# Side-chain preferences of a nanobody directed at a DUF4403 family protein

The target was a DUF4403 family protein from Seongchinamella, possibly a single domain of it.

Target sequence: MALLAGLCLTGAVYAAFTTTVPVSEQLAGDVAVSSFPVAVAVDEFKLLLTEPQVMFLDAERIGLGVRLQAYDHRPAEGIAVSETGRAMLSGRVAWDAGSREVVLHEPLLEQLVFDRENSVTRQFSGLLQAEWSQRVSKPIRSQLPPHPYLQPFRGNIADIRYDGRHISLVLVY

Starting nanobody (VHH), numbered sequentially along the chain: QVQLVESGGGLVQAEGSLRLSCLVSGDISNVNAIGWYRQAPGKQREFVARIHKWDFIIYADSVRGRFTISKDNSKKTLYLQMGSLQPEDTAVYYCRLRGDDEYWGQGTQVTVSS

The predicted pose of the binder on its target:
Amino acid sequence: MALLAGLCLTGAVYAAFTTTVPVSEQLAGDVAVSSFPVAVAVDEFKLLLTEPQVMFLDAERIGLGVRLQAYDHRPAEGIAVSETGRAMLSGRVAWDAGSREVVLHEPLLEQLVFDRENSVTRQFSGLLQAEWSQRVSKPIRSQLPPHPYLQPFRGNIADIRYDGRHISLVLVY
Amino acid sequence: QVQLVESGGGLVQAEGSLRLSCLVSGDISNVNAIGWYRQAPGKQREFVARIHKWDFIIYADSVRGRFTISKDNSKKTLYLQMGSLQPEDTAVYYCRLRGDDEYWGQGTQVTVSS
């Protein structure tokens, strides 16, 4: 009985401590770099996504901007058609405590712009927009980036909040 | 030190157009962000439009489709083309540059009459 009482008191003390860590737009982008590059297949094309930027769009939505390279690569044919550009997604950021994932709800493709305008980039743009429309606003999920800044408190993140000025990591010890 | 000077404000009738300029004393081609904010009397300053690195452009919902932000790196000038102006667009418009430090201009008054 005394041992169980001691464990309860110890547990109560640890569970009482809550703090927050603010993350600026620039810091969020710097942390996101460690999850890139990302390769995505779209029909016969591949996308290589690089150079993430996080943008605080308004009080509810965060944007993720990337550079992209779209290319048609067929190993047996050896044909390489490559075009570069940029894309921006937006959404409402949240934390799934059960799966320990960052979730971007109600994602929108805000911008998709290729560096050149030609028949190839119009085809890539059309295929990417069609692929996006088939998502039907399905949330985007990601593990926390494997970044050293997050390492000291990674296991203690209980929530992620956003108010238009900062992302706040809610830590519980 | 970076200085920002807004110009182009004035009085315009509803549904009219106006073009604001912001002259910057330093390079603007690689800044983290450069954009426009506004403050109406008795209200908090609010975001209008912004250009980020790689020319990602962000608009507030209230101005999307009516306003166009652009910049000319060689002239070190940021622009805001405002169309379909309404009385609720009346405000002091501020240019903001965010690089290593944050800089604001003194503002330019835009007044839209009904």

All structures and binding outcomes described here were computed, and none was measured.

## CDR2 and the target's strands

The substitution W54G, in CDR2, was predicted to improve binding. The tryptophan had packed against target E51 and R67 and made a backbone hydrogen bond to R86, whereas the glycine only grazed Q53 and R86. Elsewhere, binder F56 gained packing on target Q53, I58 moved from target M55 to E110, and R64 formed a salt bridge with E110. Binder R50 lost its links to target E25 and the backbone of target F56. Removing the bulky ring may have let the loop settle differently against the strands. This variant became the reference.

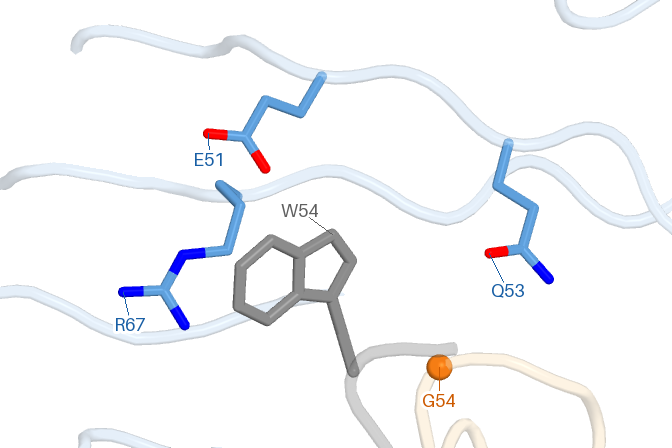
W54G near target E51, Q53 and R67, with the old side chain in gray, the new one in orange and target residues in blue. These views use one predicted model apiece and draw its polar contacts as dashes; the text goes by what most predictions agree on, which may be fewer bonds.

With D55T, at the next position, predicted affinity fell. The aspartate had only brushed target R86 and Q111, while the threonine packed on R86 and bonded to it through the backbone. Binder K53 gained a salt bridge with target E25 and packing on Q53 and M55, but lost its backbone hydrogen bond to Q53. That loss, or the removal of a negative charge near R86, may have outweighed the added contacts.

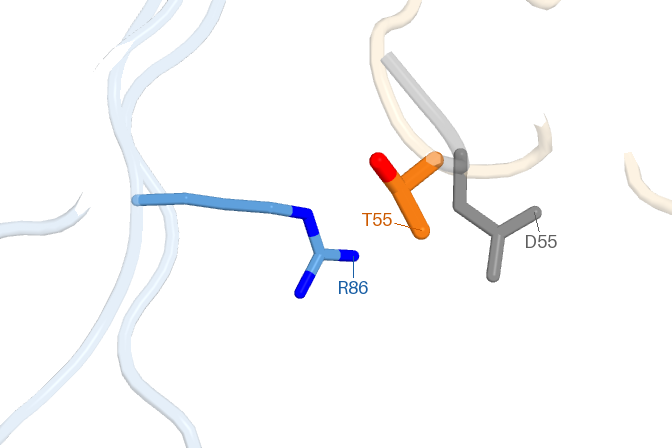
D55T beside target R86.

K53Y was computed to be unfavorable. The tyrosine kept the lysine's backbone hydrogen bond to target Q53 and added packing on that residue, and binder I58 gained contact with target M88. These contacts did not account for the decline, although giving up a positive charge in the vicinity of target E25 was a possible cause.

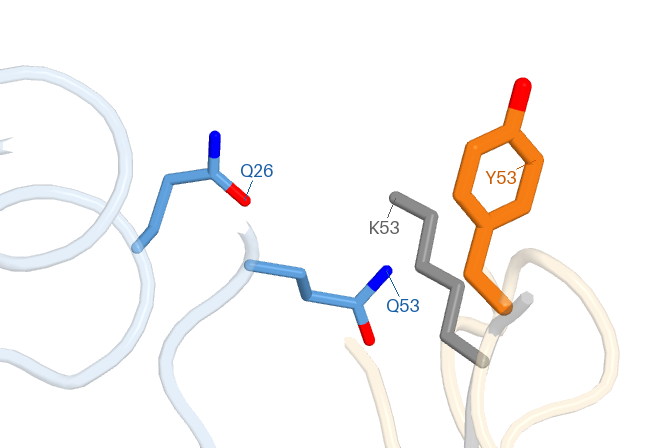
K53Y with target Q26 and Q53.

Y59F left predicted affinity essentially unchanged. The CDR2 tyrosine had no persistent contact with the target, and the phenylalanine made only a marginal one with E110, so the hydroxyl group appeared to matter little. The reference still carried W54G alone.

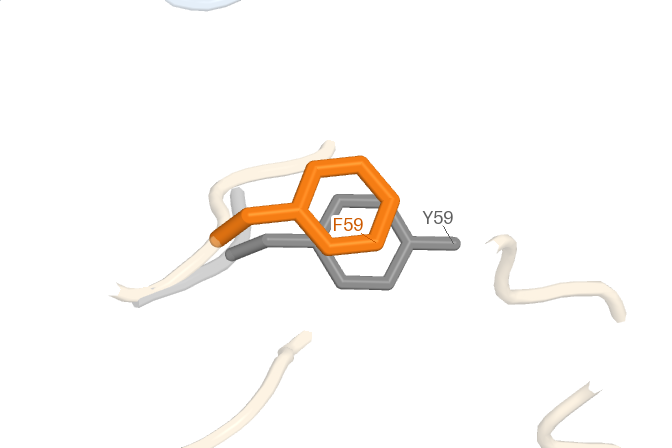
Y59F, with no target residue close enough to be drawn.

I57P was predicted to impair binding severely. The isoleucine had made a backbone hydrogen bond to target Q111, and with proline the complex could not be modelled reliably. Proline lacks an amide hydrogen and restricts the main chain, either of which could have disrupted the pairing with this target strand.

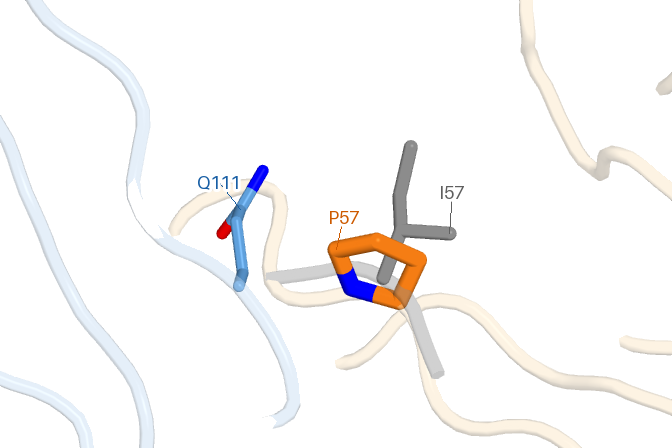
I57P beside target Q111.

For F56N, the predicted effect was strongly negative. The binder's phenylalanine had rested on a broad patch formed by target Q53, M55, G65, V66, R86, A87 and M88, while the asparagine variant had no dependable binding geometry. A small polar amide was presumably unable to cover this largely nonpolar surface, suggesting that the ring anchored the loop.

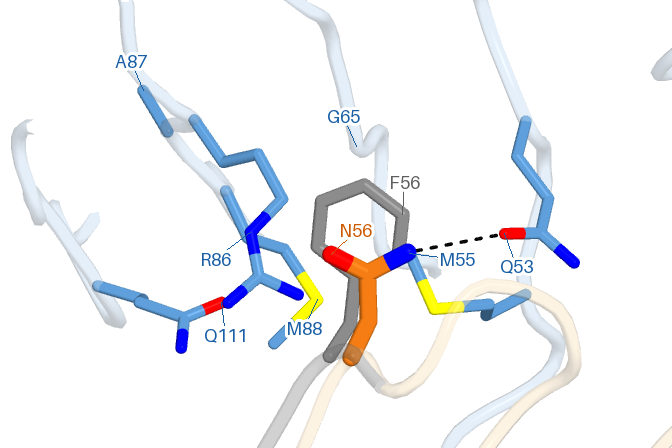
F56N at the target patch around M55, G65, A87 and M88.

Predicted affinity fell with K53I. The backbone hydrogen bond to target Q53 persisted, so the contacts again offered no explanation. Since both an aromatic and a branched aliphatic replacement had fared worse, the lysine's charge or flexibility may have been useful at this polar edge of the site.

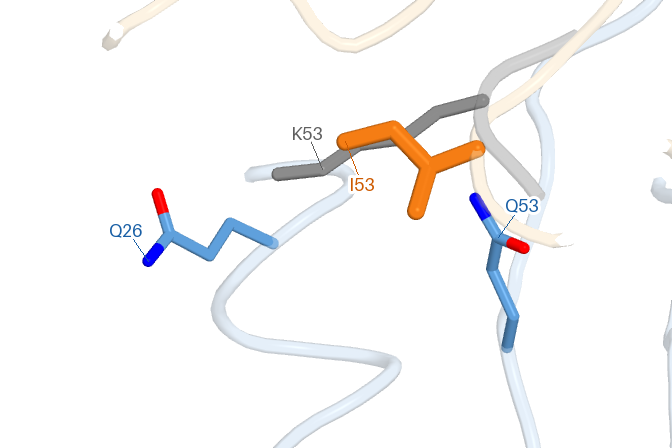
K53I with target Q26 and Q53.

## CDR1, CDR2 and the target's acidic residues

R50K, in CDR2, was predicted to impair binding. In the reference the arginine formed a salt bridge with target D58, but the lysine paired with E25 instead. Binder H52 gained a hydrogen bond to E25, I58 shifted from target E110 to M55, and K53 lost its backbone bond to Q53. Positive charge alone was apparently insufficient, and the reach of arginine toward D58 may have helped hold CDR2 in place.

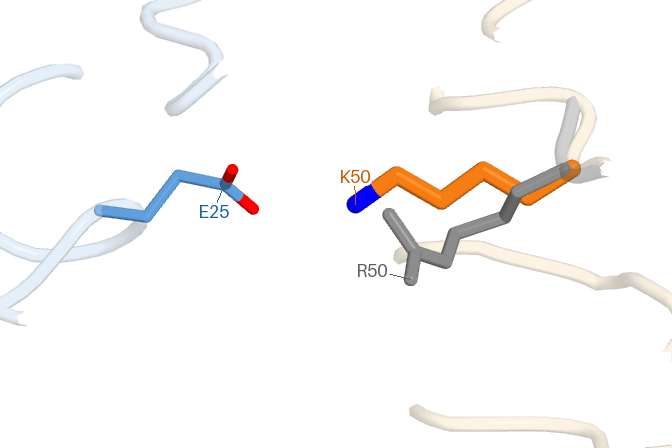
R50K and target E25, with the old binder laid onto the new pose.

The CDR1 substitution N32V was computed to be neutral. Asparagine and valine alike made only glancing contact with E25, on a target helix, which suggested that a compact side chain here need not be polar. The substitution was not retained.

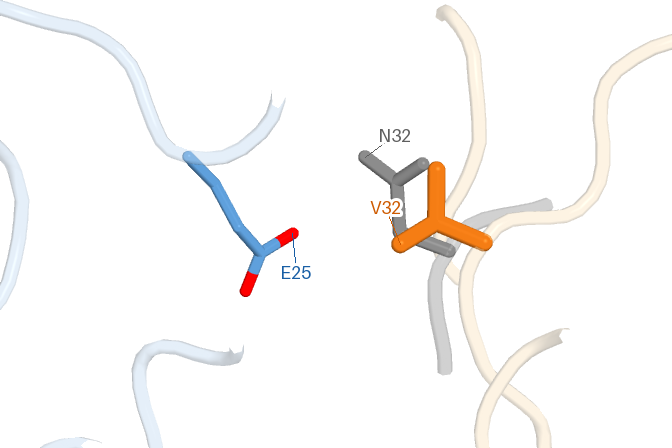
N32V beside target E25.

## The methionine patch

Predicted affinity rose with F56W. Like the phenylalanine, the tryptophan packed on target M55, G65, R86, A87 and M88. It gave up V66, reached Q111, and hydrogen-bonded to Q53 where the smaller ring had only packed. Binder G54 gained a backbone bond to target R86, I58 gained packing on M88, and E102 formed a salt bridge with R165, while I58 and R64 lost target E110. The indole probably suited a nonpolar patch with a polar rim because it combines a broad face with a hydrogen-bond donor. W54G/F56W became the reference.

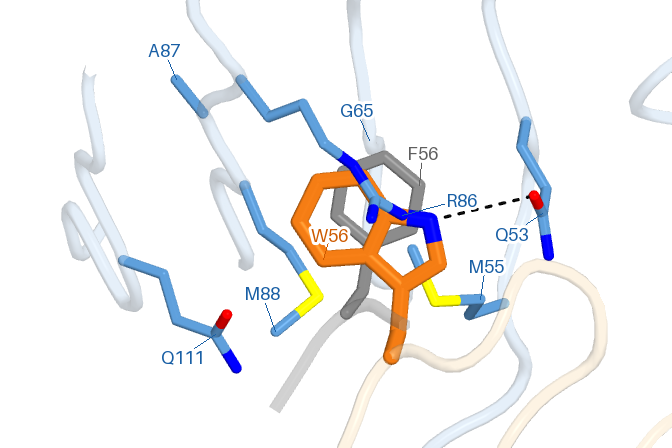
F56W among target Q53, M55, G65, R86, A87, M88 and Q111.

I58M, also in CDR2, was computed to be favorable. The isoleucine had packed on target M88 alone, and the methionine kept that contact while extending to target L57 and E110. Its longer, unbranched side chain seemed better able to follow the surface across these strands. The substitution was carried forward, making W54G/F56W/I58M the reference.

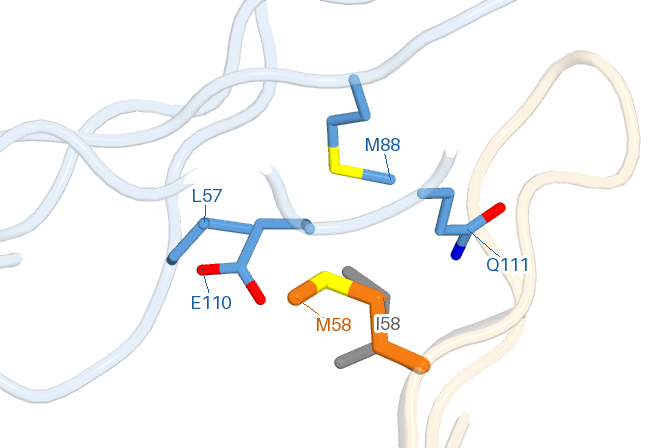
I58M with target L57, M88, E110 and Q111.

H52N was predicted to impair binding greatly. The asparagine packed on target M55, as the CDR2 histidine had, but the binder's framework lost its hold on target D58, comprising a hydrogen bond and packing from Y37 and packing from F47. New hydrogen bonds from binder R50 to the backbone of target L57, and from K53 to target Q26, evidently did not compensate. The histidine ring may have helped set the angle at which the nanobody met the target.

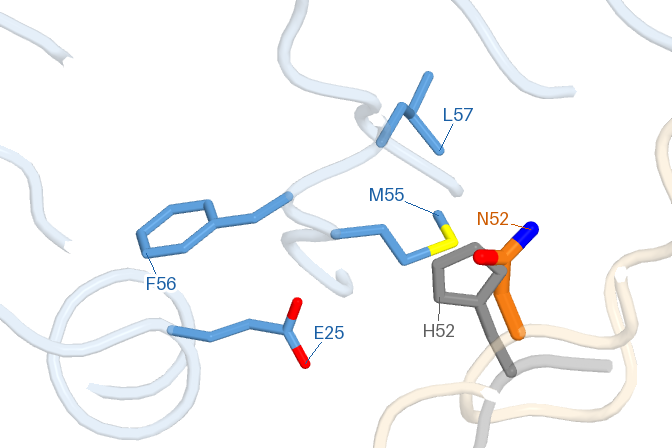
H52N with target E25, M55, F56 and L57.

## Around target E25, M55 and Q111

With N32K, predicted affinity fell sharply. In the current reference the CDR1 asparagine packed on target E25, whereas the lysine scarcely reached it and formed no salt bridge despite its opposite charge. Binder H52 gained packing on target L57, but Y37 and F47 again lost target D58. Given that valine had been tolerated in an earlier background, the length or charge of lysine was a likelier problem than the loss of the amide.

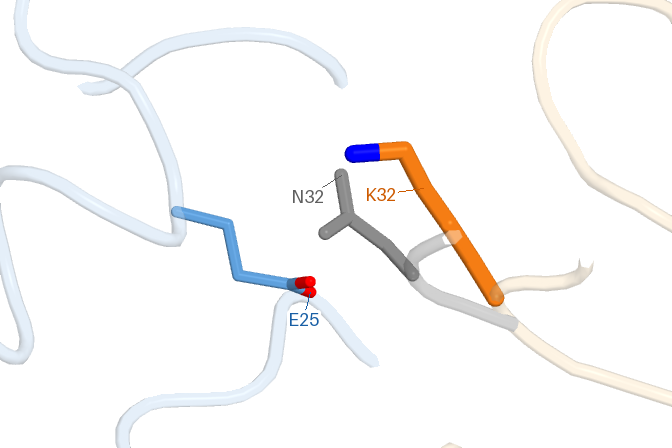
N32K beside target E25.

The predicted effect of R98S, in CDR3, was negative. The arginine had formed a salt bridge with target E25 and a hydrogen bond to the backbone of target F56, and the serine made no lasting contact. Short and uncharged, it was presumably unable to link the target's helix and strand as arginine did.

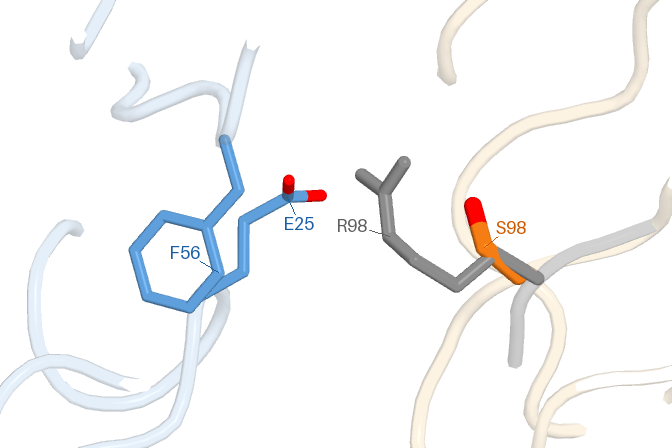
R98S with target E25 and F56.

The reversion W56F was computed to be unfavorable. Phenylalanine covered much the same patch and regained target V66, but could only pack on Q53, without the hydrogen bond. Binder R50 and H52 gained contacts with target L57, while N32 lost its packing on E25 and Y37 lost its contacts with D58. The preference for tryptophan therefore held with methionine at binder position 58 as well as with isoleucine.

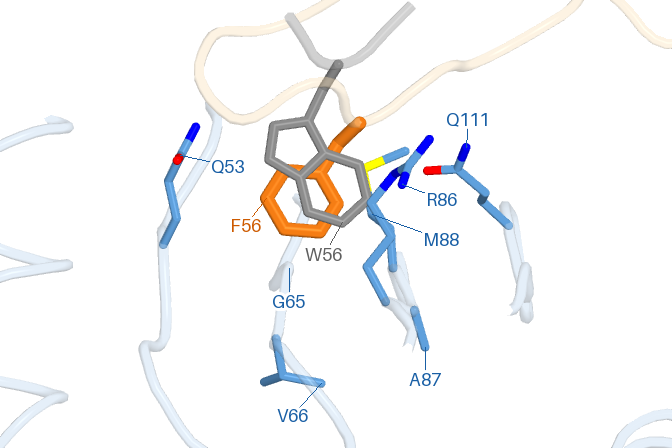
W56F among target Q53, G65, V66, R86, A87, M88 and Q111.

R98N was predicted to impair binding. The asparagine kept neither the salt bridge with target E25 nor the bond to the backbone of target F56. Binder R50 gained a hydrogen bond to the backbone of target L57, and Y37 and F47 lost D58. Serine had been unfavorable without that framework change, so the loss of the arginine's own contacts was the likely common cause.

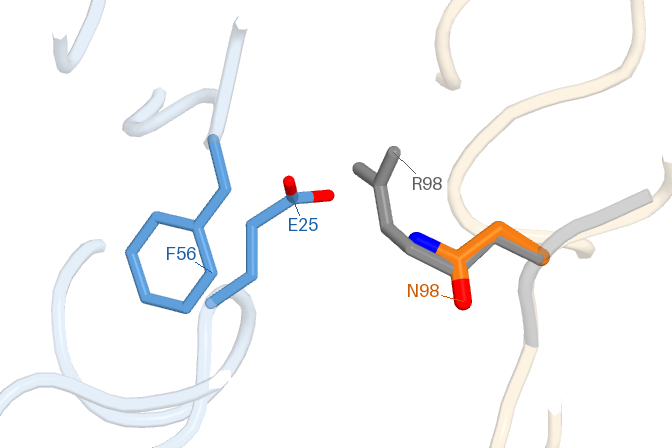
R98N with target E25 and F56.

I57L made no appreciable difference to predicted affinity. The binder's leucine preserved the backbone hydrogen bond to target Q111. Taken with the proline result, this implied that the position contributed mainly through its main chain. The reference kept isoleucine.

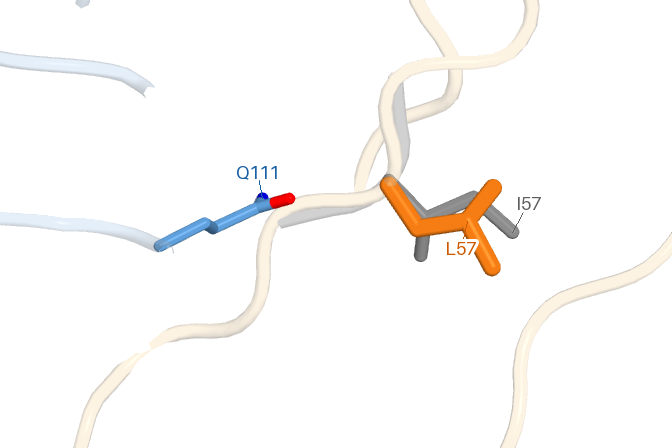
I57L beside target Q111.

## The interface as a whole

The best design was W54G/F56W/I58M. Its predicted affinity was far above that of the starting nanobody, and its interface was modelled with confidence.

Final sequence: QVQLVESGGGLVQAEGSLRLSCLVSGDISNVNAIGWYRQAPGKQREFVARIHKGDWIMYADSVRGRFTISKDNSKKTLYLQMGSLQPEDTAVYYCRLRGDDEYWGQGTQVTVSS

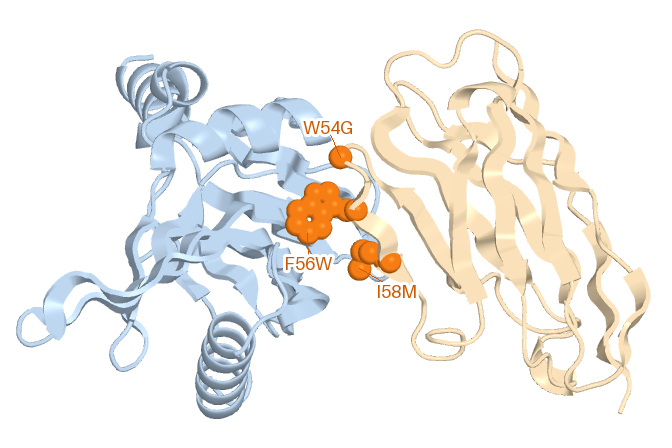
The final complex, with the target in pale blue, the binder in pale orange and the side chains that differ from the start as orange spheres.

The predictions favored a binder whose CDR2 lay closely along the target's strands. At its center, position 56 needed a large aromatic side chain over target M55, G65, A87 and M88, preferably tryptophan, which also bonded to Q53. Glycine was preferred to tryptophan at binder position 54, and methionine to isoleucine at 58, where it reached target L57, M88 and E110. Backbone hydrogen bonds ran from binder K53 to target Q53, from G54 and D55 to R86, and from I57 to Q111.

Around this core, the models favored arginine at binder positions 50 and 98, paired with target D58 and E25 respectively, and histidine at 52 against M55. Framework Y37 and F47 also held target D58, and variants that lost those contacts were all predicted to bind less well. Lysine at binder position 53 and aspartate at 55 outperformed the replacements tried, while valine at 32, leucine at 57 and phenylalanine at 59 were tolerated.

The changes the predictions most strongly disfavored were proline at binder position 57, asparagine in place of the ring at 52 or 56, and lysine at 32. Added contacts alone were no guarantee of higher predicted affinity, which rose most clearly when the fit of CDR2 around the methionine patch changed and the binder's two interface arginines were retained.